Designing a minibinder for a LytTR family regulator

An arginine sits in a loop of the target, a two-component transcriptional regulator of the LytTR family from Cytophagales, facing a cluster of acidic side chains on a 92-residue minibinder. All the structures and outcomes described here are computed predictions, and none comes from an experiment.

Target sequence: MIKCVAIDDEKKALEVISLYIGRIDQLELVATFIDPIKASSFLQTTPVDLLFLDINMQGLNGFELLETLTQKPKVIFTSAYSEYAVNSYQVDALDYLVKPIEFTRFLKAVNKLKSEISIPKEVSADNVDEIISIKSGTAIHRVKLNDIWFVEADGNYCKYVTKSEVILVLGTLKETMSKLDDTFMQVHRSFVVAIRHIEKVEVHQLHIHGKTIPISSSYRKVVLNELS

Starting binder: GYLTKEEKEKIKELLKEYGFEVKEEEDNEIEFVKNDLYIDVEALEEEVRPNGAPYLITIRSKKEDNPLLELLYAYTIEEVLEKIKEYIEENQ

Co-folded model of the target and the binder:
Amino acid sequence: MIKCVAIDDEKKALEVISLYIGRIDQLELVATFIDPIKASSFLQTTPVDLLFLDINMQGLNGFELLETLTQKPKVIFTSAYSEYAVNSYQVDALDYLVKPIEFTRFLKAVNKLKSEISIPKEVSADNVDEIISIKSGTAIHRVKLNDIWFVEADGNYCKYVTKSEVILVLGTLKETMSKLDDTFMQVHRSFVVAIRHIEKVEVHQLHIHGKTIPISSSYRKVVLNELS
Amino acid sequence: GYLTKEEKEKIKELLKEYGFEVKEEEDNEIEFVKNDLYIDVEALEEEVRPNGAPYLITIRSKKEDNPLLELLYAYTIEEVLEKIKEYIEENQ
Repeated sequence: MIKCVAIDDEKKALEVISLYIGRIDQLELVATFIDPIKASSFLQTTPVDLLFLDINMQGLNGFELLETLTQKPKVIFTSAYSEYAVNSYQVDALDYLVKPIEFTRFLKAVNKLKSEISIPKEVSADNVDEIISIKSGTAIHRVKLNDIWFVEADGNYCKYVTKSEVILVLGTLKETMSKLDDTFMQVHRSFVVAIRHIEKVEVHQLHIHGKTIPISSSYRKVVLNELS
Repeated sequence: GYLTKEEKEKIKELLKEYGFEVKEEEDNEIEFVKNDLYIDVEALEEEVRPNGAPYLITIRSKKEDNPLLELLYAYTIEEVLEKIKEYIEENQ
């Protein structure tokens, strides 16, 4: 049994989450809270496995609440606003659900916990610090996977835009995707983005570190479904 | 949304006059390139039309720090042509 808590200042949102938890045999809803301060107090003394956490709450928002906890459960954020999807990756969230939450999307998010339980936390931390070798001409760049913001197709080259440098690599965007992992997503015929670095998602564009990346028609439905 | 053959030909005529070449063409979308500058016109599906605008113009550059330069909406093909022309002439 996976012990869950749900925190949301909207009672109807808690009712939806509670209903969905009741449909999944492996989940046990231990408590629900409208008041984030009371939720914080409860979580200090009661260990839980999974937290459904609304971002926008009066008094103490979801990110602030998480920072108050000494023992951090796995977190699935909820929000009415798609623009907070990027922040969930910075806090090591399992997933981010945009209201109104559909059951299939809820189930997909919960199933990520089963995958996480099978993988030791030490391995997950090592994946954040993973270093890959990027060959550019005669040079080999050793780059943290986490430092790559996006990749842009540029003729016969792919331009890796990273925290510290831009690296031109001979090859196609398709070949680039095959060398990256599932923390990267194609959003345009010419752009692959690191999901971790997305700060804001709009219908026709997204934002990464003050830069804007277009979302093309072929990718729009997938991008909005996966990141909303 | 679809771009009609007539609409595509109007866009092609304008952009070829300014030295752009067709990079990619689909039923709902056509993209042009000149040097480092890309101009794309898309006929939007109704569900994703901001304020009901059926056309989206995206202008991007592969040499700029910020790849997306402009994201412009239009209600008619004539407005699409006007906005493209204005952008090109202001940024020459």

That arginine is Arg189. The site also includes His204, a hydrophobic patch around Phe191, and a strand bearing Glu152 and Asp154. Residues numbered 150 or above belong to the target, and the others named here belong to the binder. Each variant is made from, and compared with, the parent, meaning the best design so far.

1. Q: What does changing Leu56 to Tyr do? A: It is predicted to be very harmful. Leu56, on the binder's fourth strand, rests against target His204, and with tyrosine the binder has no reliable placement. The larger ring may not fit the space beside the histidine.

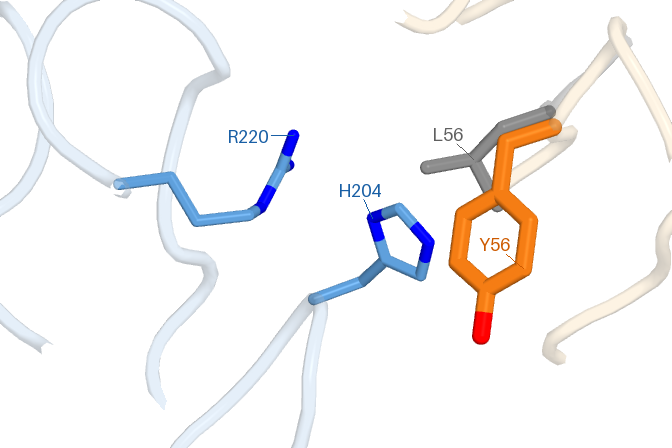
Leu56 to Tyr, with the old side chain in gray, the new one in orange, and target His204 and Arg220 in blue. Each close-up shows one of several predicted models, with close polar atoms joined by dashes; the text goes by what most predictions agree on, which may be fewer bonds.

2. Q: How does Arg60 to Trp fare? A: This substitution is expected to hurt. Arg60, also on the fourth strand, forms a salt bridge with target Glu152, hydrogen bonds to Ser190 and lies against Phe191. The variant's position on the target is uncertain. Tryptophan offers a broad packing surface, but probably cannot make up for the lost charge pairing.

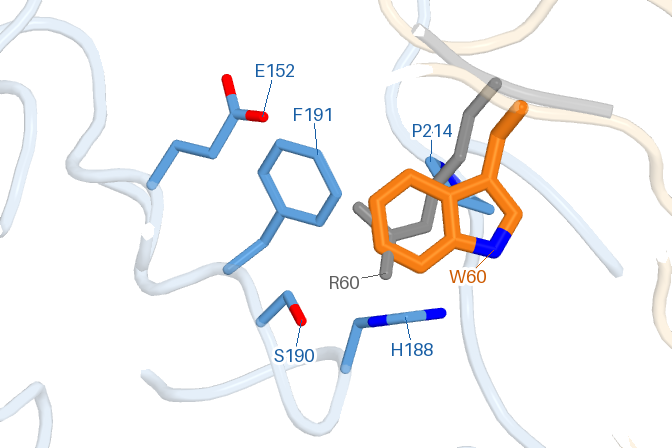
Arg60 to Trp, near target Glu152, Ser190 and Phe191.

3. Q: What follows from Glu31 to Gly? A: It is expected to hurt badly. Glu31 reaches from the second strand to form a salt bridge with target Arg189, and without it no dependable complex emerges. Glycine removes the charge and may also loosen the strand.

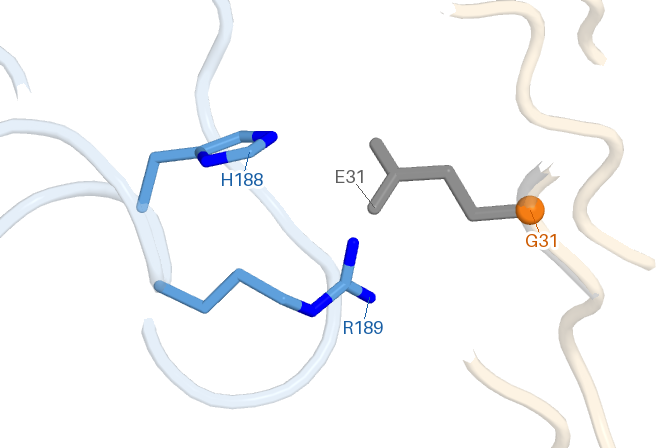
Glu31 to Gly, overlaid on the parent's pose beside target His188 and Arg189.

4. Q: What about Leu56 to Thr? A: The change is predicted to be strongly harmful, so the starting design remains the parent. No clear binding arrangement is found, perhaps because the short, polar threonine cannot cover target His204 as leucine does. Taken with the tyrosine result, this suggests a need for leucine's particular size and shape.

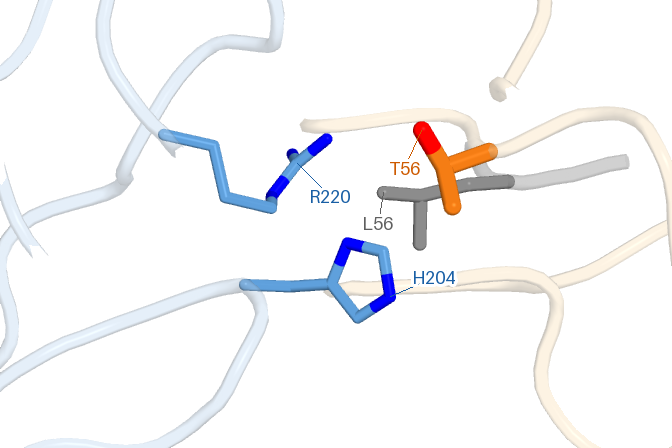
Leu56 to Thr, with target His204 and Arg220.

5. Q: What happens with Lys62 to Tyr, Asp65 to Ile and Tyr73 to Gln together? A: They are predicted to be very helpful, and this variant becomes the parent. In the loop after the fourth strand, Tyr62 gives up lysine's salt bridge with target Asp154 but lies across Glu152, Ala153, Asp154 and Lys159, keeping the backbone hydrogen bond to Lys159. Ile65 trades a backbone hydrogen bond to Lys211 for packing against Val166 and Lys211. On the fifth strand, Gln73 lets go of His204. Elsewhere, binder Tyr38 gains a hydrogen bond to Asp154 and the Glu64 backbone gains one to Lys159, while Leu68 loses one to Thr212 and Asp36 comes near the like-charged Asp154. Broader packing by the loop plausibly drives the gain, though no single substitution can be credited.

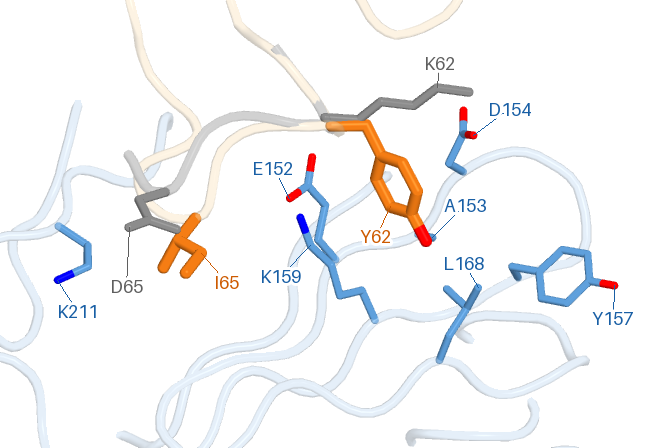
Lys62 to Tyr and Asp65 to Ile, with target Glu152, Asp154, Lys159 and Lys211.

6. Q: How do Glu42 to His, Leu44 to Gln and Pro67 to Gln affect the design? A: Together they are expected to hurt severely. In the parent, Glu42 on the third strand pairs with target Arg220, while the loop residues Leu44 and Pro67 meet His204 and the patch of Phe150, Phe191 and Ile213, respectively. The variant cannot be placed with confidence. Losing the charge or either nonpolar contact could be responsible.

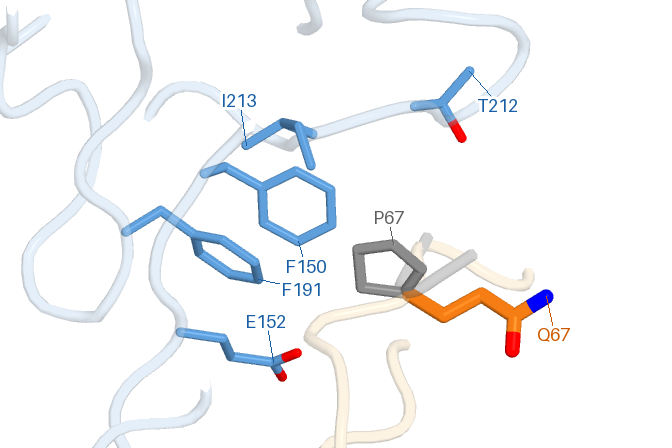
Pro67 to Gln, overlaid on the parent's pose near target Phe150, Phe191 and Ile213.

7. Q: What comes of Tyr62 to Phe, Pro67 to Ala and Leu68 to Met, all in one loop? A: The combination is predicted to be harmful. Phe62 keeps tyrosine's contacts and adds target Leu168, and Met68 retains leucine's contacts with Gln205, Thr212 and Pro214. Ala67 still touches Phe191 but no longer reaches Phe150 or Ile213. That thinner coverage is the likeliest cause, although it is not tested alone.

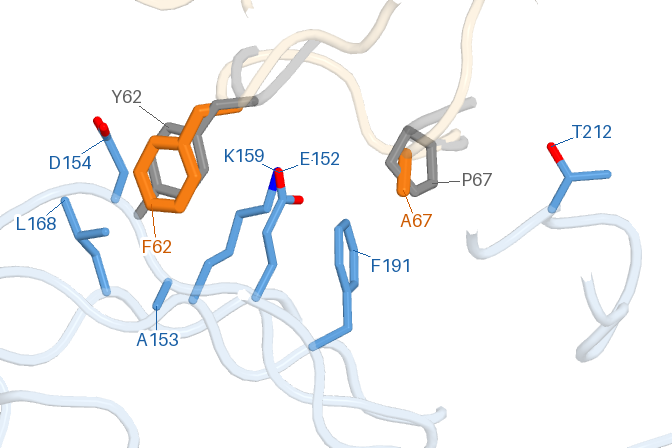
Tyr62 to Phe and Pro67 to Ala, with target Asp154, Lys159, Leu168 and Phe191.

8. Q: And Glu24 to Tyr, Tyr38 to Trp and Leu71 to Phe? A: These are expected to hurt a great deal. All lie on strands, where Glu24 leans on target Arg189, Tyr38 hydrogen bonds to Asp154, and Leu71 meets His204 and Gln205. Each replacement is bulkier, so crowding may explain why no convincing complex forms.

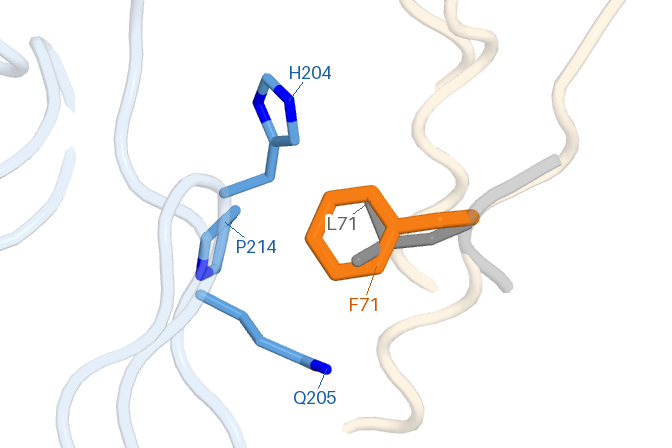
Leu71 to Phe, overlaid on the parent's pose by target His204, Gln205 and Pro214.

9. Q: What is the effect of Asn51 to Glu, Tyr62 to Lys and Glu86 to Lys? A: The set is predicted to be harmful. Positions 51, in a loop, and 86, in the second helix, make no lasting target contact before or after. Lys62 regains its salt bridge with Asp154 but loses the ring's packing. The Tyr38 hydrogen bond to Asp154 and the Pro67 contact with Phe150 also go, as does the close approach of Asp36 to Asp154. Packing at position 62 seems worth more than the charge pair, though the other substitutions may contribute.

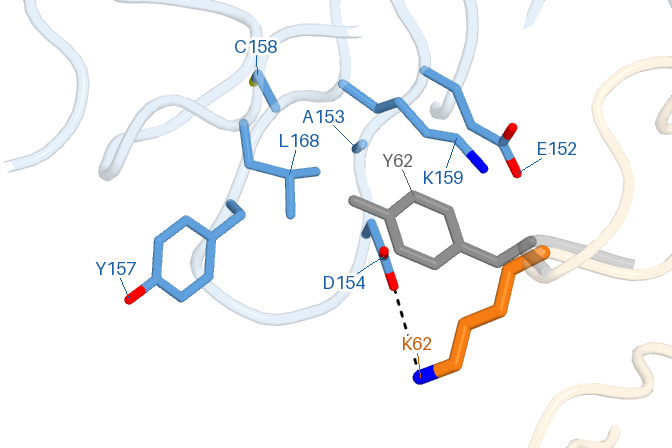
Tyr62 to Lys, with target Glu152, Ala153, Asp154 and Lys159.

10. Q: Where do Leu56 to Phe, Tyr62 to Met and Leu71 to Ala lead? A: They are predicted to be highly harmful. Both leucines touch target His204 in the parent, and one now grows while the other shrinks. Methionine also removes the ring lying along Glu152 to Asp154. With the variant's placement unresolved, these effects cannot be separated.

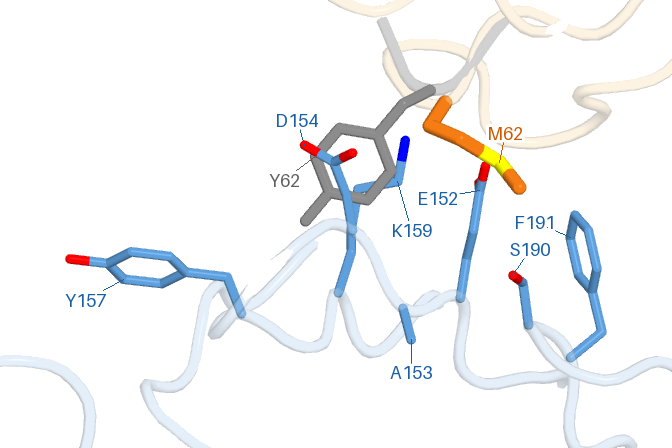
Tyr62 to Met, overlaid on the parent's pose near target Glu152, Asp154 and Lys159.

11. Q: How does the design respond to Glu31 to Pro, Arg60 to Lys and Ile65 to Val? A: This trio is expected to hurt greatly. No trustworthy pose remains. Proline removes a salt bridge to target Arg189 and tends to disrupt strands. Lysine keeps the charge at position 60 but may miss arginine's contacts with Ser190 and Phe191, and valine offers less surface to Val166 and Lys211.

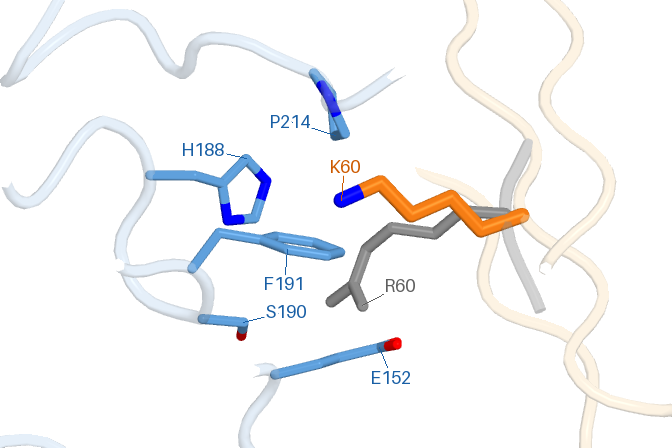
Arg60 to Lys, overlaid on the parent's pose with target Glu152, Ser190 and Phe191.

12. Q: What does Pro67 to Lys do by itself? A: It is predicted to be very harmful. Proline nestles against target Phe150, Phe191 and Ile213, whereas the lysine variant finds no settled position. A flexible, charged side chain probably suits this patch poorly, and proline's rigid ring may also help shape the binder's loop.

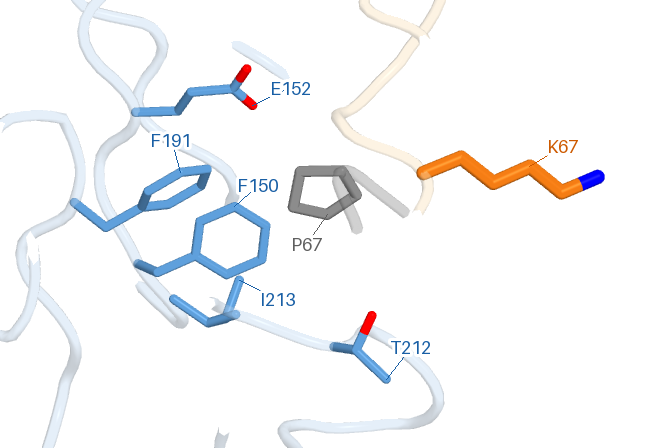
Pro67 to Lys, with target Phe150, Phe191 and Ile213.

13. Q: What of Glu29 to Ser, Asp40 to Phe and Arg60 to Leu? A: They are expected to hurt badly. These strand positions all supply salt bridges in the parent, Glu29 and Asp40 to target Arg189 and Arg60 to Glu152. Stripping those charges together plausibly explains why the modelled complex becomes unreliable.

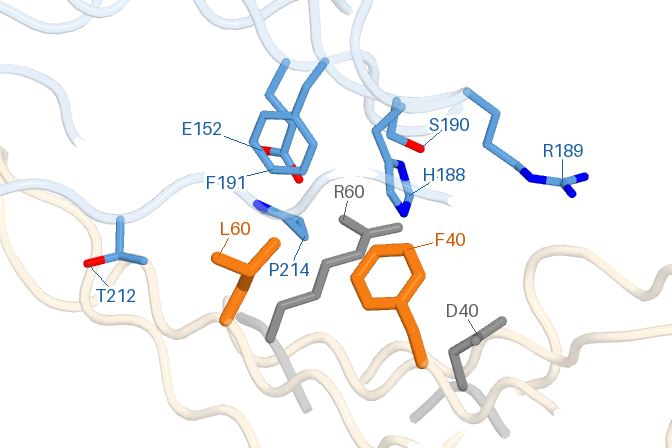
Arg60 to Leu and Asp40 to Phe, with target Glu152, Arg189, Ser190 and Phe191.

14. Q: How do Tyr38 to Thr, Asp40 to Phe and Leu71 to Ser turn out? A: This variant is predicted to be severely harmful. It alters the binder's partners for target Asp154, Arg189, and His204 with Gln205, respectively, and no clear docking results. The shorter side chains at 38 and 71 may fall short of the target, and phenylalanine cannot form a salt bridge.

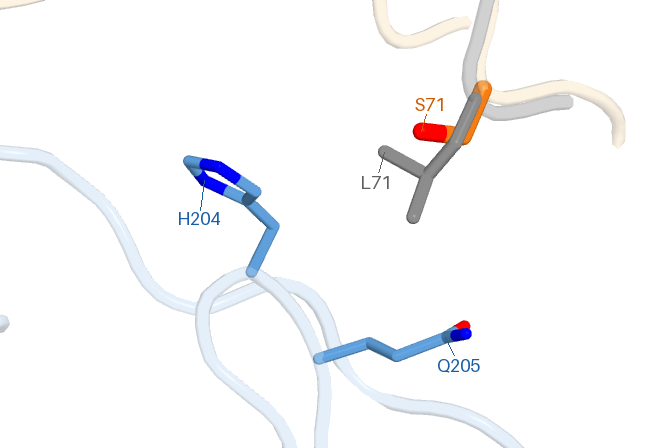
Leu71 to Ser, overlaid on the parent's pose beside target His204 and Gln205.

15. Q: What happens with Arg60 to Glu alone? A: Reversing the charge is expected to hurt sharply. An acid now replaces the partner of target Glu152, and the binder's placement becomes doubtful. Repulsion may contribute, but uncharged tryptophan also hurts, which points to the value of arginine's own contacts.

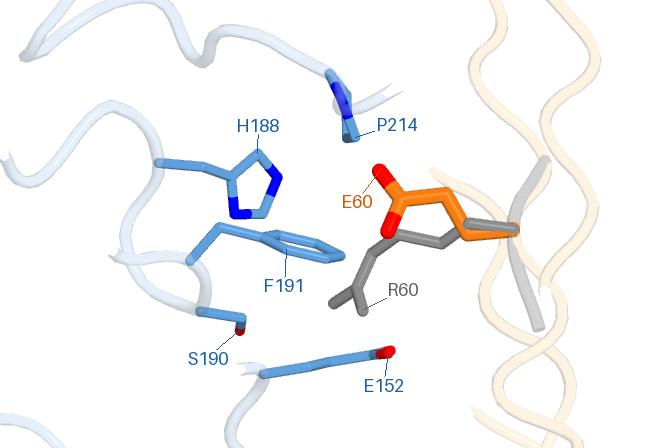
Arg60 to Glu, overlaid on the parent's pose near target Glu152, Ser190 and Phe191.

16. Q: What happens with Tyr62 to Phe alone? A: Removing the hydroxyl is expected to help, and this variant becomes the parent. Phe62 keeps the packing on target Glu152, Ala153, Asp154 and Lys159 and the backbone hydrogen bond, and adds Leu168. A wholly nonpolar ring probably sits more comfortably beside that leucine. The harm in variant 7 therefore appears to come from position 67, position 68 or both.

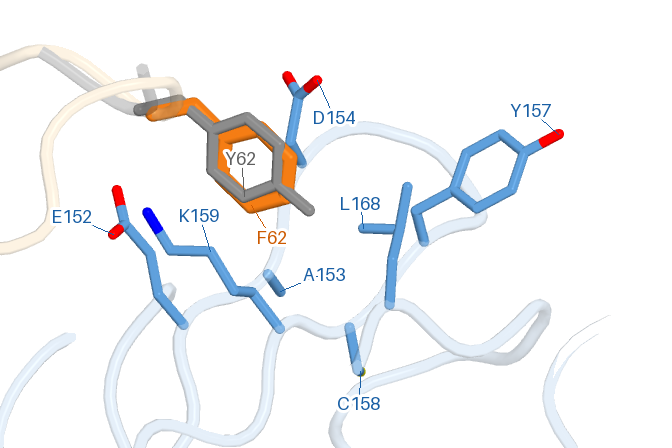
Tyr62 to Phe, with target Glu152, Asp154, Lys159 and Leu168.

17. Q: What do Tyr38 to Arg, Leu44 to Asp and Glu47 to Met bring? A: They are predicted to be very harmful. Arg38 replaces tyrosine's hydrogen bond and packing with a salt bridge to target Asp154, which binder Lys23 now pairs with too. Asp44 hydrogen bonds to His204 instead of packing against it, and loop position 47 has no stable contact either way. Glu42 leaves Arg220 for Ser217, while Glu29 loses its bond to that serine. The new polar contacts apparently fail to repay what is lost.

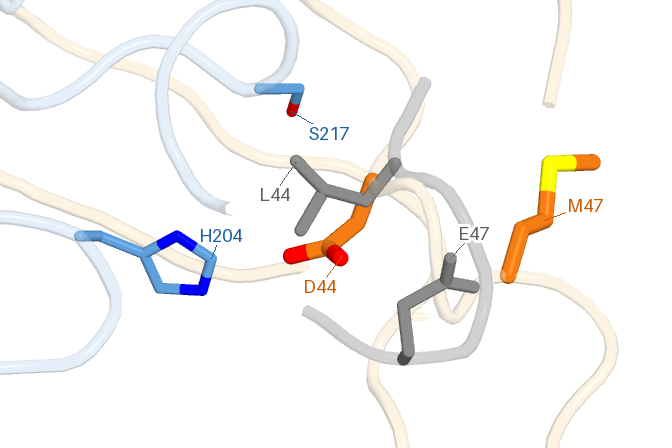
Leu44 to Asp and Glu47 to Met near target His204 and Ser217, with the parent overlaid on the variant's pose.

18. Q: How do Tyr38 to Trp, Glu47 to Asn and Phe62 to His fare? A: They are expected to hurt a great deal. The variant lacks a well-defined pose. Tryptophan may disturb the contact of position 38 with target Asp154, and the more polar histidine may suit Leu168 less well than phenylalanine. Glu47 has no persistent contact to lose.

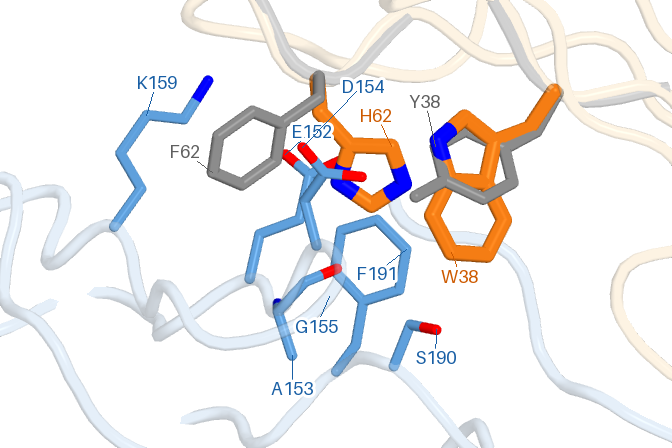
Phe62 to His and Tyr38 to Trp, overlaid on the parent's pose by target Glu152, Asp154 and Lys159.

The best design is variant 16, which carries Lys62 to Phe, Asp65 to Ile and Tyr73 to Gln. Together these are predicted to be very helpful relative to the start, and the interface is modelled with confidence.

Final binder: GYLTKEEKEKIKELLKEYGFEVKEEEDNEIEFVKNDLYIDVEALEEEVRPNGAPYLITIRSFKEINPLLELLQAYTIEEVLEKIKEYIEENQ

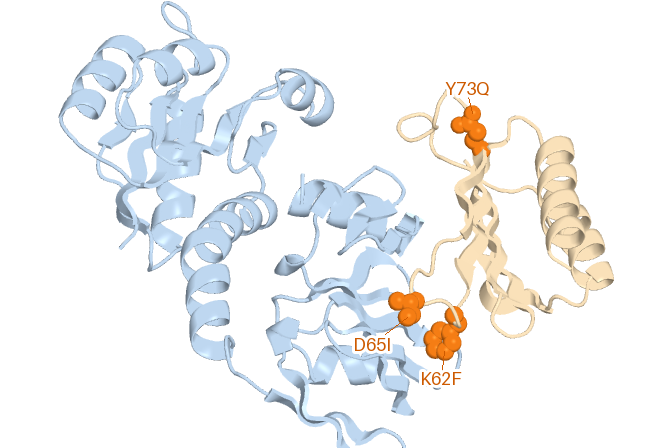
The whole final complex, with the target in pale blue, the binder in pale orange and the side chains that differ from the start as orange spheres.

The predictions favor a binder loop that offers nonpolar surface to this target. Phenylalanine is the best residue tried at position 62, lying along target Glu152 to Asp154 and reaching Leu168. Pro67 covers Phe150, Phe191 and Ile213. Ile65 adds packing on Val166 and Lys211, although its own contribution is never isolated.

On the binder's sheet, they favor matched charges: Arg60 opposite target Glu152, and Glu31 with Glu29 and Asp40 around Arg189. They also favor aliphatic side chains around His204, most clearly Leu56. Support for Glu29, Asp40, Leu44 and Leu71, for Tyr38 at Asp154 and for Glu42 at Arg220 rests on contacts and combined substitutions only. The changes to avoid are removing or reversing the paired charges, putting a ring or a small polar residue at position 56, and placing a charge against the Phe191 patch at position 67.